# Interface mutations in a minibinder against an ASCH domain protein

A protein surface that mixes nonpolar side chains, exposed backbone and charged loops poses a chemical problem: a binder must cover the greasy parts without leaving polar groups buried and unpaired. The site considered here is such a surface, on an ASCH domain-containing protein from Pseudomonadota.

Target sequence: MKPPAPYENAVTFQFGDSPELADELLALVLSGAKTATCGAMRDFNDKEPAPTVGRRDVVLDGQGRPACVIETVSVVIQRFDQVDEAFAVAEGEGPYEAWRDGHIAYFERNGGYRPDMLLACERFRVVEVFER

The binder has 68 residues and meets the site with two helices.

Starting sequence: MMTQEELEKLYKDKVQEKKRLPEDIKALKKYLKKQGGNDESAKREIIEHKERLIEVLQEIKETWEAMQ

This is the structural model for those sequences.
Amino acid sequence: MKPPAPYENAVTFQFGDSPELADELLALVLSGAKTATCGAMRDFNDKEPAPTVGRRDVVLDGQGRPACVIETVSVVIQRFDQVDEAFAVAEGEGPYEAWRDGHIAYFERNGGYRPDMLLACERFRVVEVFER
Amino acid sequence: MMTQEELEKLYKDKVQEKKRLPEDIKALKKYLKKQGGNDESAKREIIEHKERLIEVLQEIKETWEAMQ
């Protein structure tokens, strides 16, 4: 499914690594509970580039449908073990320990976890929600 | 006191780290260029990675000597 105008050429992505997780994390964004996300620097590429302040990305639901547009407000490059509680809570998945354990499991499924692995830690705002 | 097996594992881990650090520096420099050179966290990470590379080379030498 392609994004509606004017976002036809925007970066698109799903949160997480499954349709179910993508829907769960999207719901947190739409409720306002999730205002931050992180990705491993090793995983960015031309199709899914590292975030840039001011860029607007289209978030897809678990079925790949455009759901909302987020705008990157800030990016901090840091190690996994440097992420603080405020950022972890802003990801909307619970307290620091829940964020940590969930992301360790995520990275172990997706290329391996190391406590010193580099993350791009992004804060964002929702700028548009598509009908449906 | 570390056993020979523990020293061998430590050595292998440090060699892997030594191989990873230049790749991380390369990725950080590419990211920094895309940001127009204006990302302080990326600059900090580049410096820290270069400093760690110097340290890990010394640690590899020390671990190798301990294995002899």

All structures and binding effects described here come from computation rather than measurement. Each step mutates the working design, meaning the best binder so far, and is compared with it.

## Asp24Asn and Arg44Val

Binder Asp24, in helix 1, rests against target Leu118, while binder Arg44, in helix 2, hydrogen-bonds to the backbone of target Ile77. If this pair of mutations is tested, it should come out far behind the working design. No reliable bound structure emerges. Removing a charge or a hydrogen-bonding side chain could each be responsible.

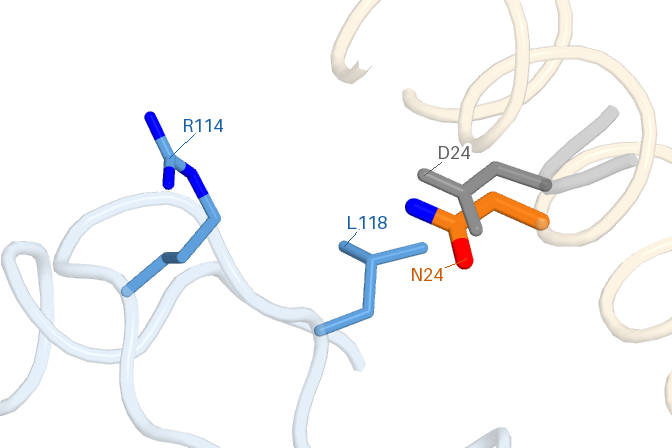
Asp24Asn is shown with the old side chain in gray, the new one in orange, and target Arg114 and Leu118 in blue. In every panel, a dashed line is a polar contact in that particular model; the description keeps to bonds found in a majority of the models.

## Arg20Lys and Ser41Phe

Binder Arg20, in helix 1, lies against the like-charged target Arg114. Binder Ser41, in helix 2, touches target Val76 and Ile77 and hydrogen-bonds to the Ile77 backbone. The variant's predicted binding greatly underperforms the working design, and its placement is uncertain. Lysine keeps the positive charge and phenylalanine may crowd the target strand, but their effects cannot be separated.

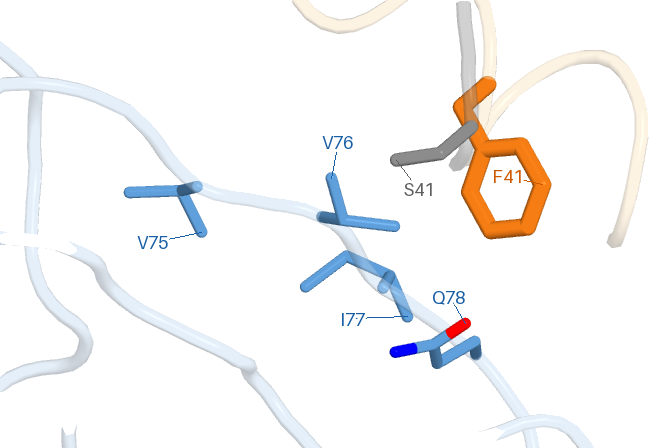
Ser41Phe is shown with target Val75, Val76, Ile77 and Gln78.

## Arg20Asn

This mutation replaces the binder arginine beside target Arg114 with a shorter, neutral amide. It is predicted to render the binder more potent than the working design. Asn20 still contacts target Arg114, so the gain probably comes from relieving repulsion while preserving packing. Arg20Asn is carried forward.

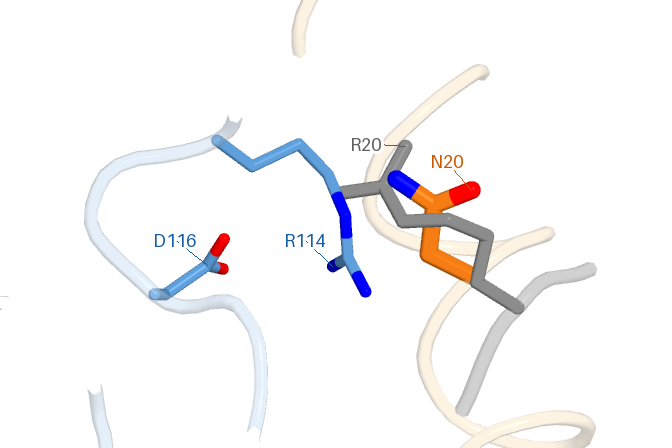
Arg20Asn is shown with target Arg114 and Asp116.

## Asp24Ile

In the working design, binder Asp24 now forms a salt bridge with target Arg114 as well as touching target Leu118. If Asp24Ile is tested, it should come out far behind. The model cannot place the variant with confidence. Isoleucine might suit a neighboring leucine, but it cannot pair with arginine, which is a plausible cause of the loss.

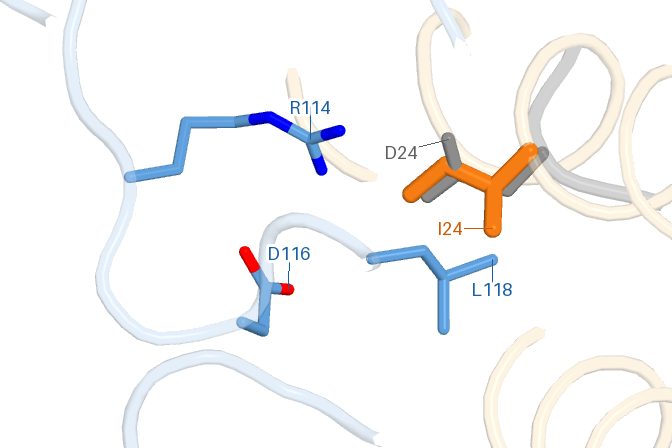
Asp24Ile is overlaid on the earlier design's pose, with target Arg114, Asp116 and Leu118.

## Lys29Val and Ser41Gln

Binder Lys29, in helix 1, has no persistent target contact, whereas Ser41 sits against target Val76 and Ile77. The variant's computed binding falls far short of the working design, with no dependable bound arrangement. Valine favors helices less than lysine does, and glutamine needs more room than serine, so either may contribute.

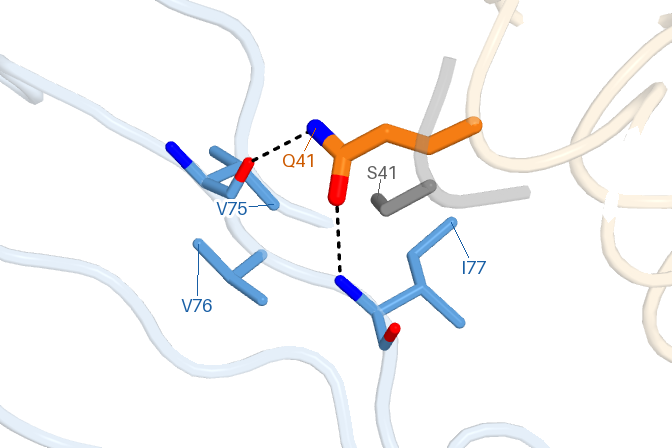
Ser41Gln is shown with target Val75, Val76 and Ile77.

## Glu17Ser and Glu45Asp

Binder Glu17, in helix 1, is near the like-charged target Asp116, and binder Glu45, in helix 2, lies across target Ile77 and Leu118. Together the mutations are expected to render the binder much less potent than the working design. The complex is poorly defined. Shortening residue 45 may cost more in packing than serine gains by removing a charge, although neither change is isolated.

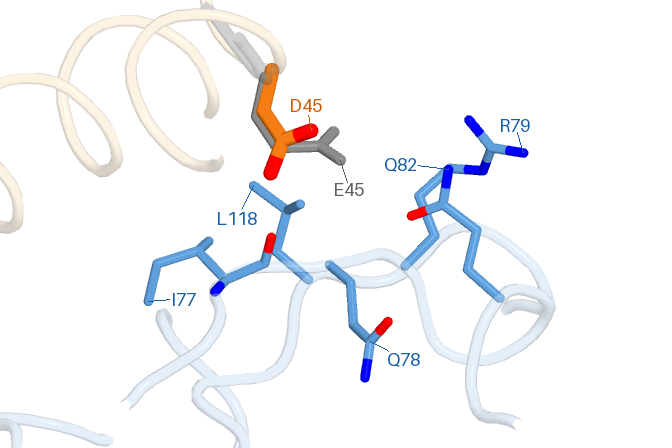
Glu45Asp is overlaid on the earlier design's pose, with target Ile77, Gln78, Arg79, Gln82 and Leu118.

## Tyr31Val and His49Phe

Binder Tyr31, in helix 1, covers target Met41, Ala50 and Ile77, and binder His49, in helix 2, meets target Leu118. If tested, the double mutant should trail the working design by a wide margin. Its position on the target is unresolved. Valine probably cannot span the patch that tyrosine covers, though the phenylalanine may share the blame.

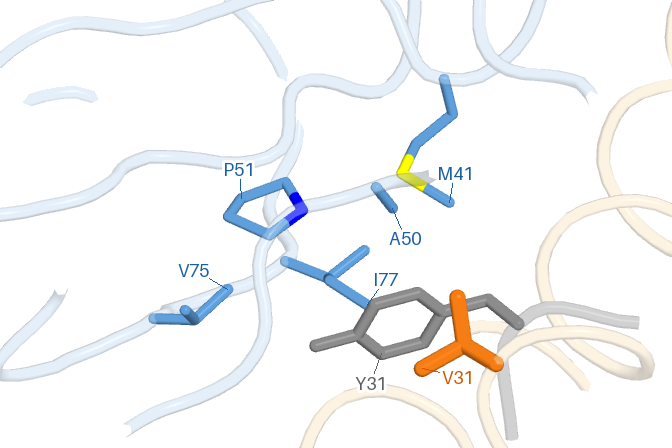
Tyr31Val is shown with target Met41, Ala50, Pro51, Val75 and Ile77.

## His49Asn

Here the binder histidine that contacts target Leu118 becomes a smaller amide. The variant's predicted binding parallels the working design. Asn49 makes no lasting contact with the target, which suggests that the histidine's packing contributes little. The working design keeps His49.

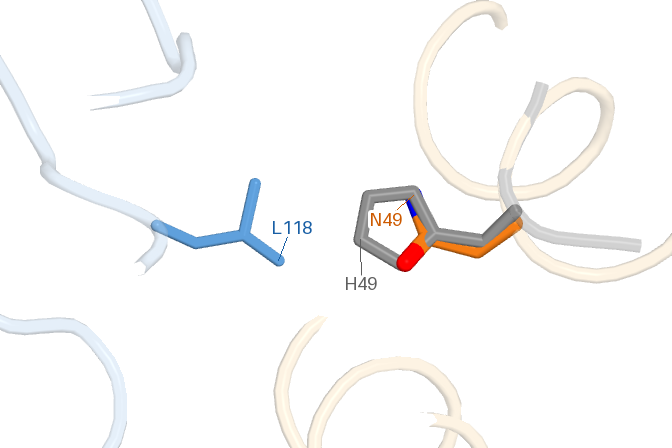
His49Asn is shown with target Leu118.

## Ser41Gln

Glutamine now replaces binder Ser41, beside target Val76 and Ile77, with no accompanying mutation. It is predicted to leave the binder less potent than the working design. Gln41 hydrogen-bonds to the backbone of target Val75 and Ile77 but loses serine's packing. Binder Ala27 gains contact with target Met41, while binder Glu45 loses target Leu118. The longer side chain may disturb the fit of the helices enough to outweigh its added hydrogen bonding.

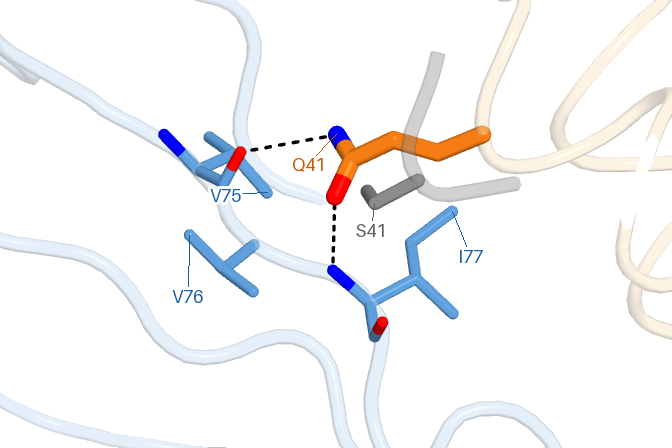
Ser41Gln is shown beside target Val75, Val76 and Ile77.

## Leu28Ala and Gln35Arg

In binder helix 1, Leu28 contacts target Leu118 and Gln35 hydrogen-bonds to target Thr52. If these mutations are tested, they should come out behind the working design. The binder shifts, with Ala28 only grazing target Met41 and Leu118, and Arg35 only grazing target Thr52 and Val53. Both original interactions fade, and either loss could explain the result.

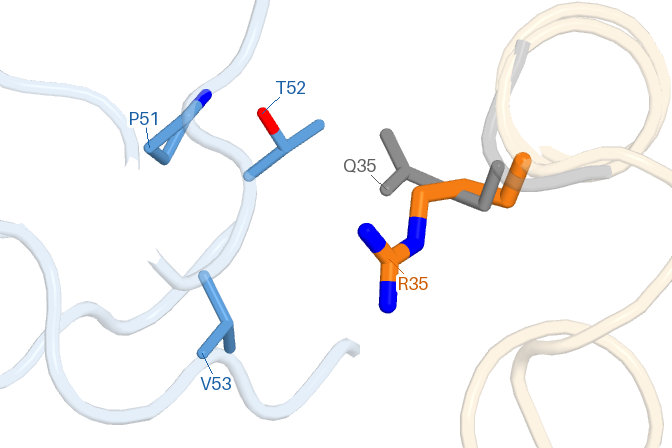
Gln35Arg is shown with target Pro51, Thr52 and Val53.

## Ser41Thr

This mutation adds a methyl group to the binder serine that bonds to the backbone of target Ile77. The variant's modelled binding matches the working design. Thr41 retains that hydrogen bond and the packing against target Val76 and Ile77, so a small hydroxyl-bearing residue appears sufficient. Ser41 stays.

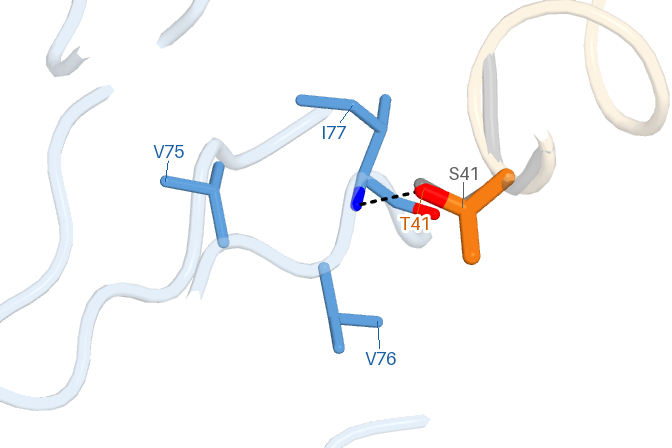
Ser41Thr is shown with target Val75, Val76 and Ile77.

## Asn20Tyr

Binder Asn20, which touches target Arg114, becomes a large aromatic residue. The mutation is expected to leave the binder about as potent as the working design. Tyr20 contacts the same arginine, suggesting that the absence of positive charge matters more here than size. Asn20 is retained.

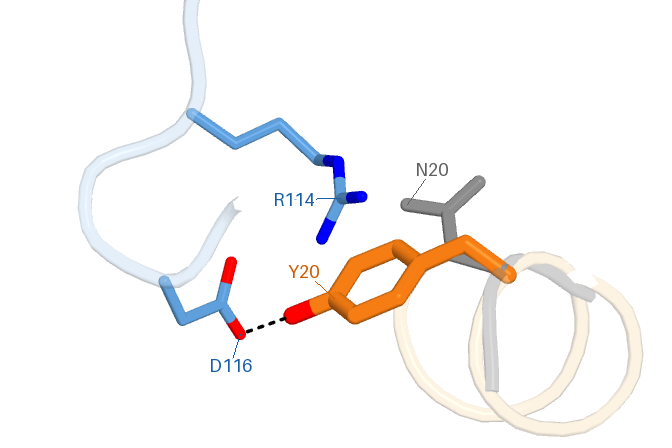
Asn20Tyr is shown with target Arg114 and Asp116.

## Ala27Asp

Binder Ala27, in helix 1, scarcely reaches target Met41. If Ala27Asp is tested, it should come out ahead of the working design. Asp27 makes fuller contact with that methionine, probably through its greater reach. Its charge might also suit the nearby target Arg42, although no salt bridge is modelled. Ala27Asp joins the working design.

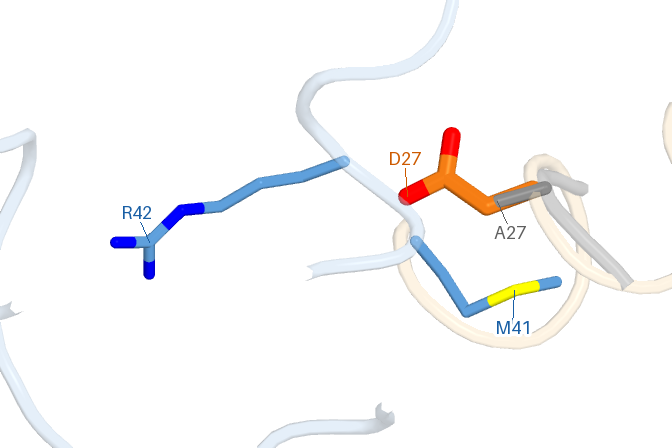
Ala27Asp is shown with target Met41 and Arg42.

## Ser41Trp and Arg44Met

Binder Ser41 and Arg44 both hydrogen-bond to the backbone of target Ile77. The variant's predicted binding badly underperforms the working design, and no trustworthy complex results. Tryptophan is probably too bulky for this close approach, and methionine cannot donate arginine's hydrogen bond, but their separate costs are unknown.

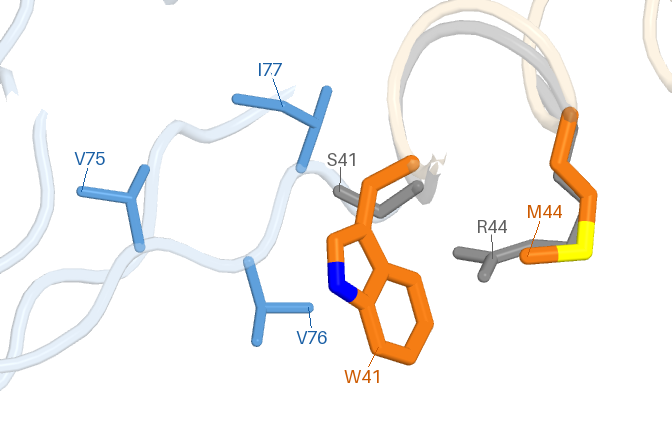
Ser41Trp and Arg44Met are shown with target Val75, Val76 and Ile77.

## Gln35Met

Binder Gln35 at this point hydrogen-bonds to target Thr52 and the backbone of target Pro51. Methionine is predicted to render the binder less potent than the working design. Met35 lies against target Thr52 but makes neither bond. Because the two side chains are similar in length, the loss points to a need for the polar amide.

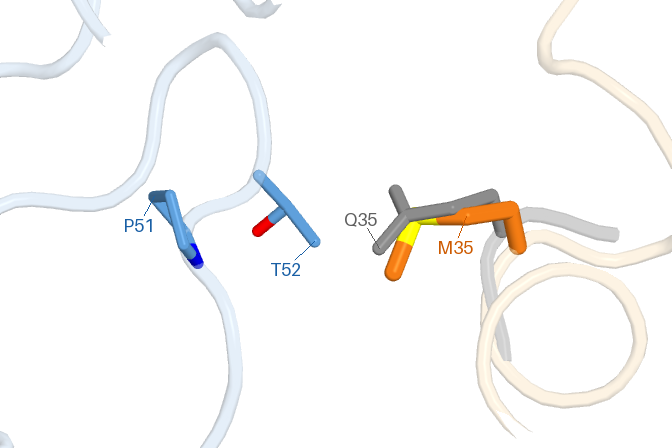
Gln35Met is shown with target Pro51 and Thr52.

## Leu28Tyr and His49Lys

Binder Leu28 and His49 contact target Leu118 from different helices. If this pair is tested, it should fall far behind the working design. The prediction gives no convincing binding mode. Tyrosine may overfill the space that leucine occupies, or lysine may bring a charge too close to a nonpolar surface.

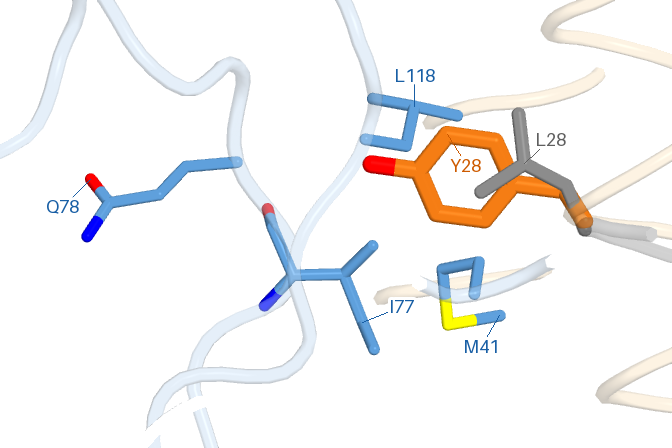
Leu28Tyr is shown with target Met41, Ile77, Gln78 and Leu118.

## Asp39Ser and Glu45Leu

Binder Asp39, in a loop, brushes target Val75 and Ile77, while binder Glu45 rests on target Ile77 and Leu118. The variant's computed binding outperforms the working design. Ser39 lightly touches target Ile77, and Leu45 sits against Ile77 but no longer Leu118. Binder Gln35 loses its bond to the target Pro51 backbone. Removing acidic groups beside a nonpolar surface may make that surface easier to bury, though neither mutation can be credited alone. Both are carried forward.

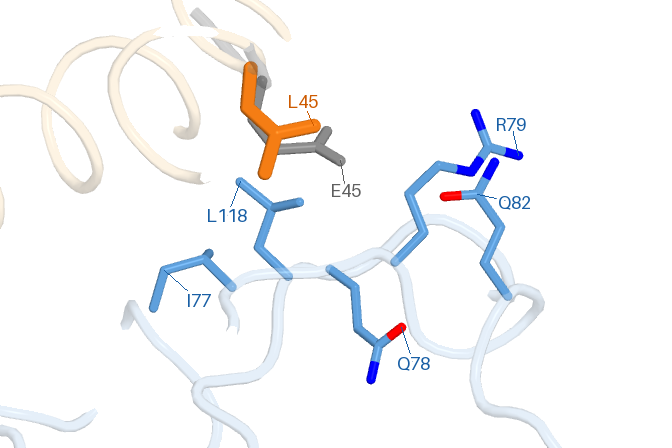
Glu45Leu is shown with target Ile77, Gln78, Arg79, Gln82 and Leu118.

## Tyr31Trp

This mutation enlarges the binder ring that covers target Met41, Ala50 and Ile77. It is predicted to render the binder far less potent than the working design. Trp31 keeps those contacts and adds target Val75. However, binder Asp27 loses target Met41, binder Lys34 loses its salt bridge to target Asp46, and binder Gln35 loses its hydrogen bond to target Thr52. The larger ring seems to fit at the expense of its neighbors along helix 1.

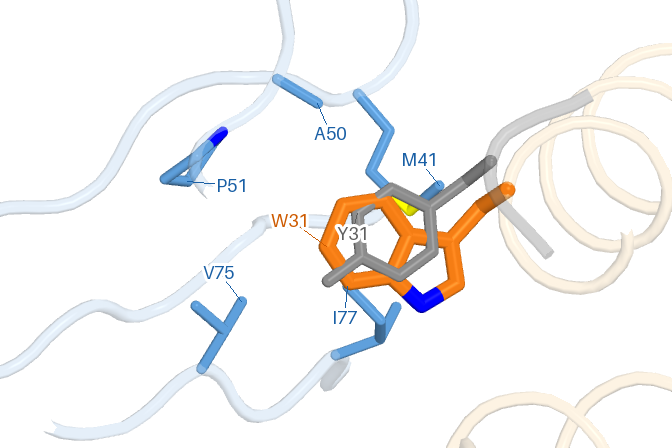
Tyr31Trp is shown with target Met41, Ala50, Pro51, Val75 and Ile77.

## Leu28Val

Binder Leu28, which rests against target Leu118, becomes shorter and branched nearer the backbone. If Leu28Val is tested, it should come out behind the working design. Val28 only skims target Met41 and Leu118. Binder Tyr31 gains a hydrogen bond to the target Pro51 backbone and binder Leu45 gains contact with target Leu118, but these apparently do not make up for leucine's reach. Leu28 stays.

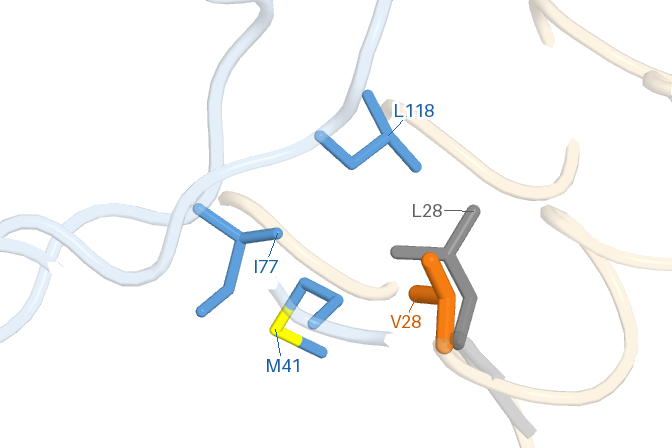
Leu28Val is shown with target Met41, Ile77 and Leu118.

## The resulting design

The best design in the series carries Arg20Asn, Ala27Asp, Asp39Ser and Glu45Leu. Its predicted binding ranks far above that of the starting design, and its interface is modelled with confidence.

Final sequence: MMTQEELEKLYKDKVQEKKNLPEDIKDLKKYLKKQGGNSESAKRLIIEHKERLIEVLQEIKETWEAMQ

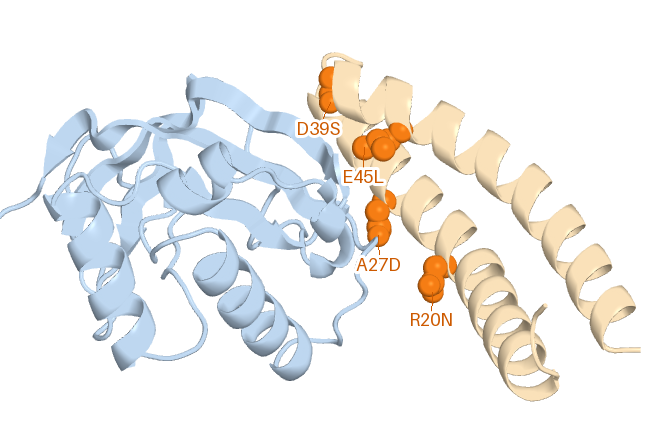
The whole final complex is shown with the target in pale blue, the binder in pale orange, and side chains that differ from the start as orange spheres.

## What the target wants from a binder

The predictions favor closely fitted packing over target Met41, Ile77 and Leu118. Binder position 31 does best with tyrosine and position 28 with leucine, since variants with smaller or larger residues there all rank lower, some in combination with other mutations. Aspartate is preferred to alanine at position 27. Position 41 suits serine or threonine, small enough to approach the target strand and bond to its backbone. Leucine at 45 is favored together with serine at 39, while His49 can give way to asparagine at little predicted cost.

Around this center, the predictions favor matched polar groups: a neutral residue at binder position 20 and aspartate at 24 beside target Arg114, and glutamine at 35 for target Thr52. Binder Lys34 pairs with target Asp46, although no step tests it directly. The changes to avoid are positive charge facing target Arg114, loss of the acid at 24 or the amide at 35, shortening at 28, and large increases in bulk at 31 or 41, where a new local contact can come at the cost of others across the interface.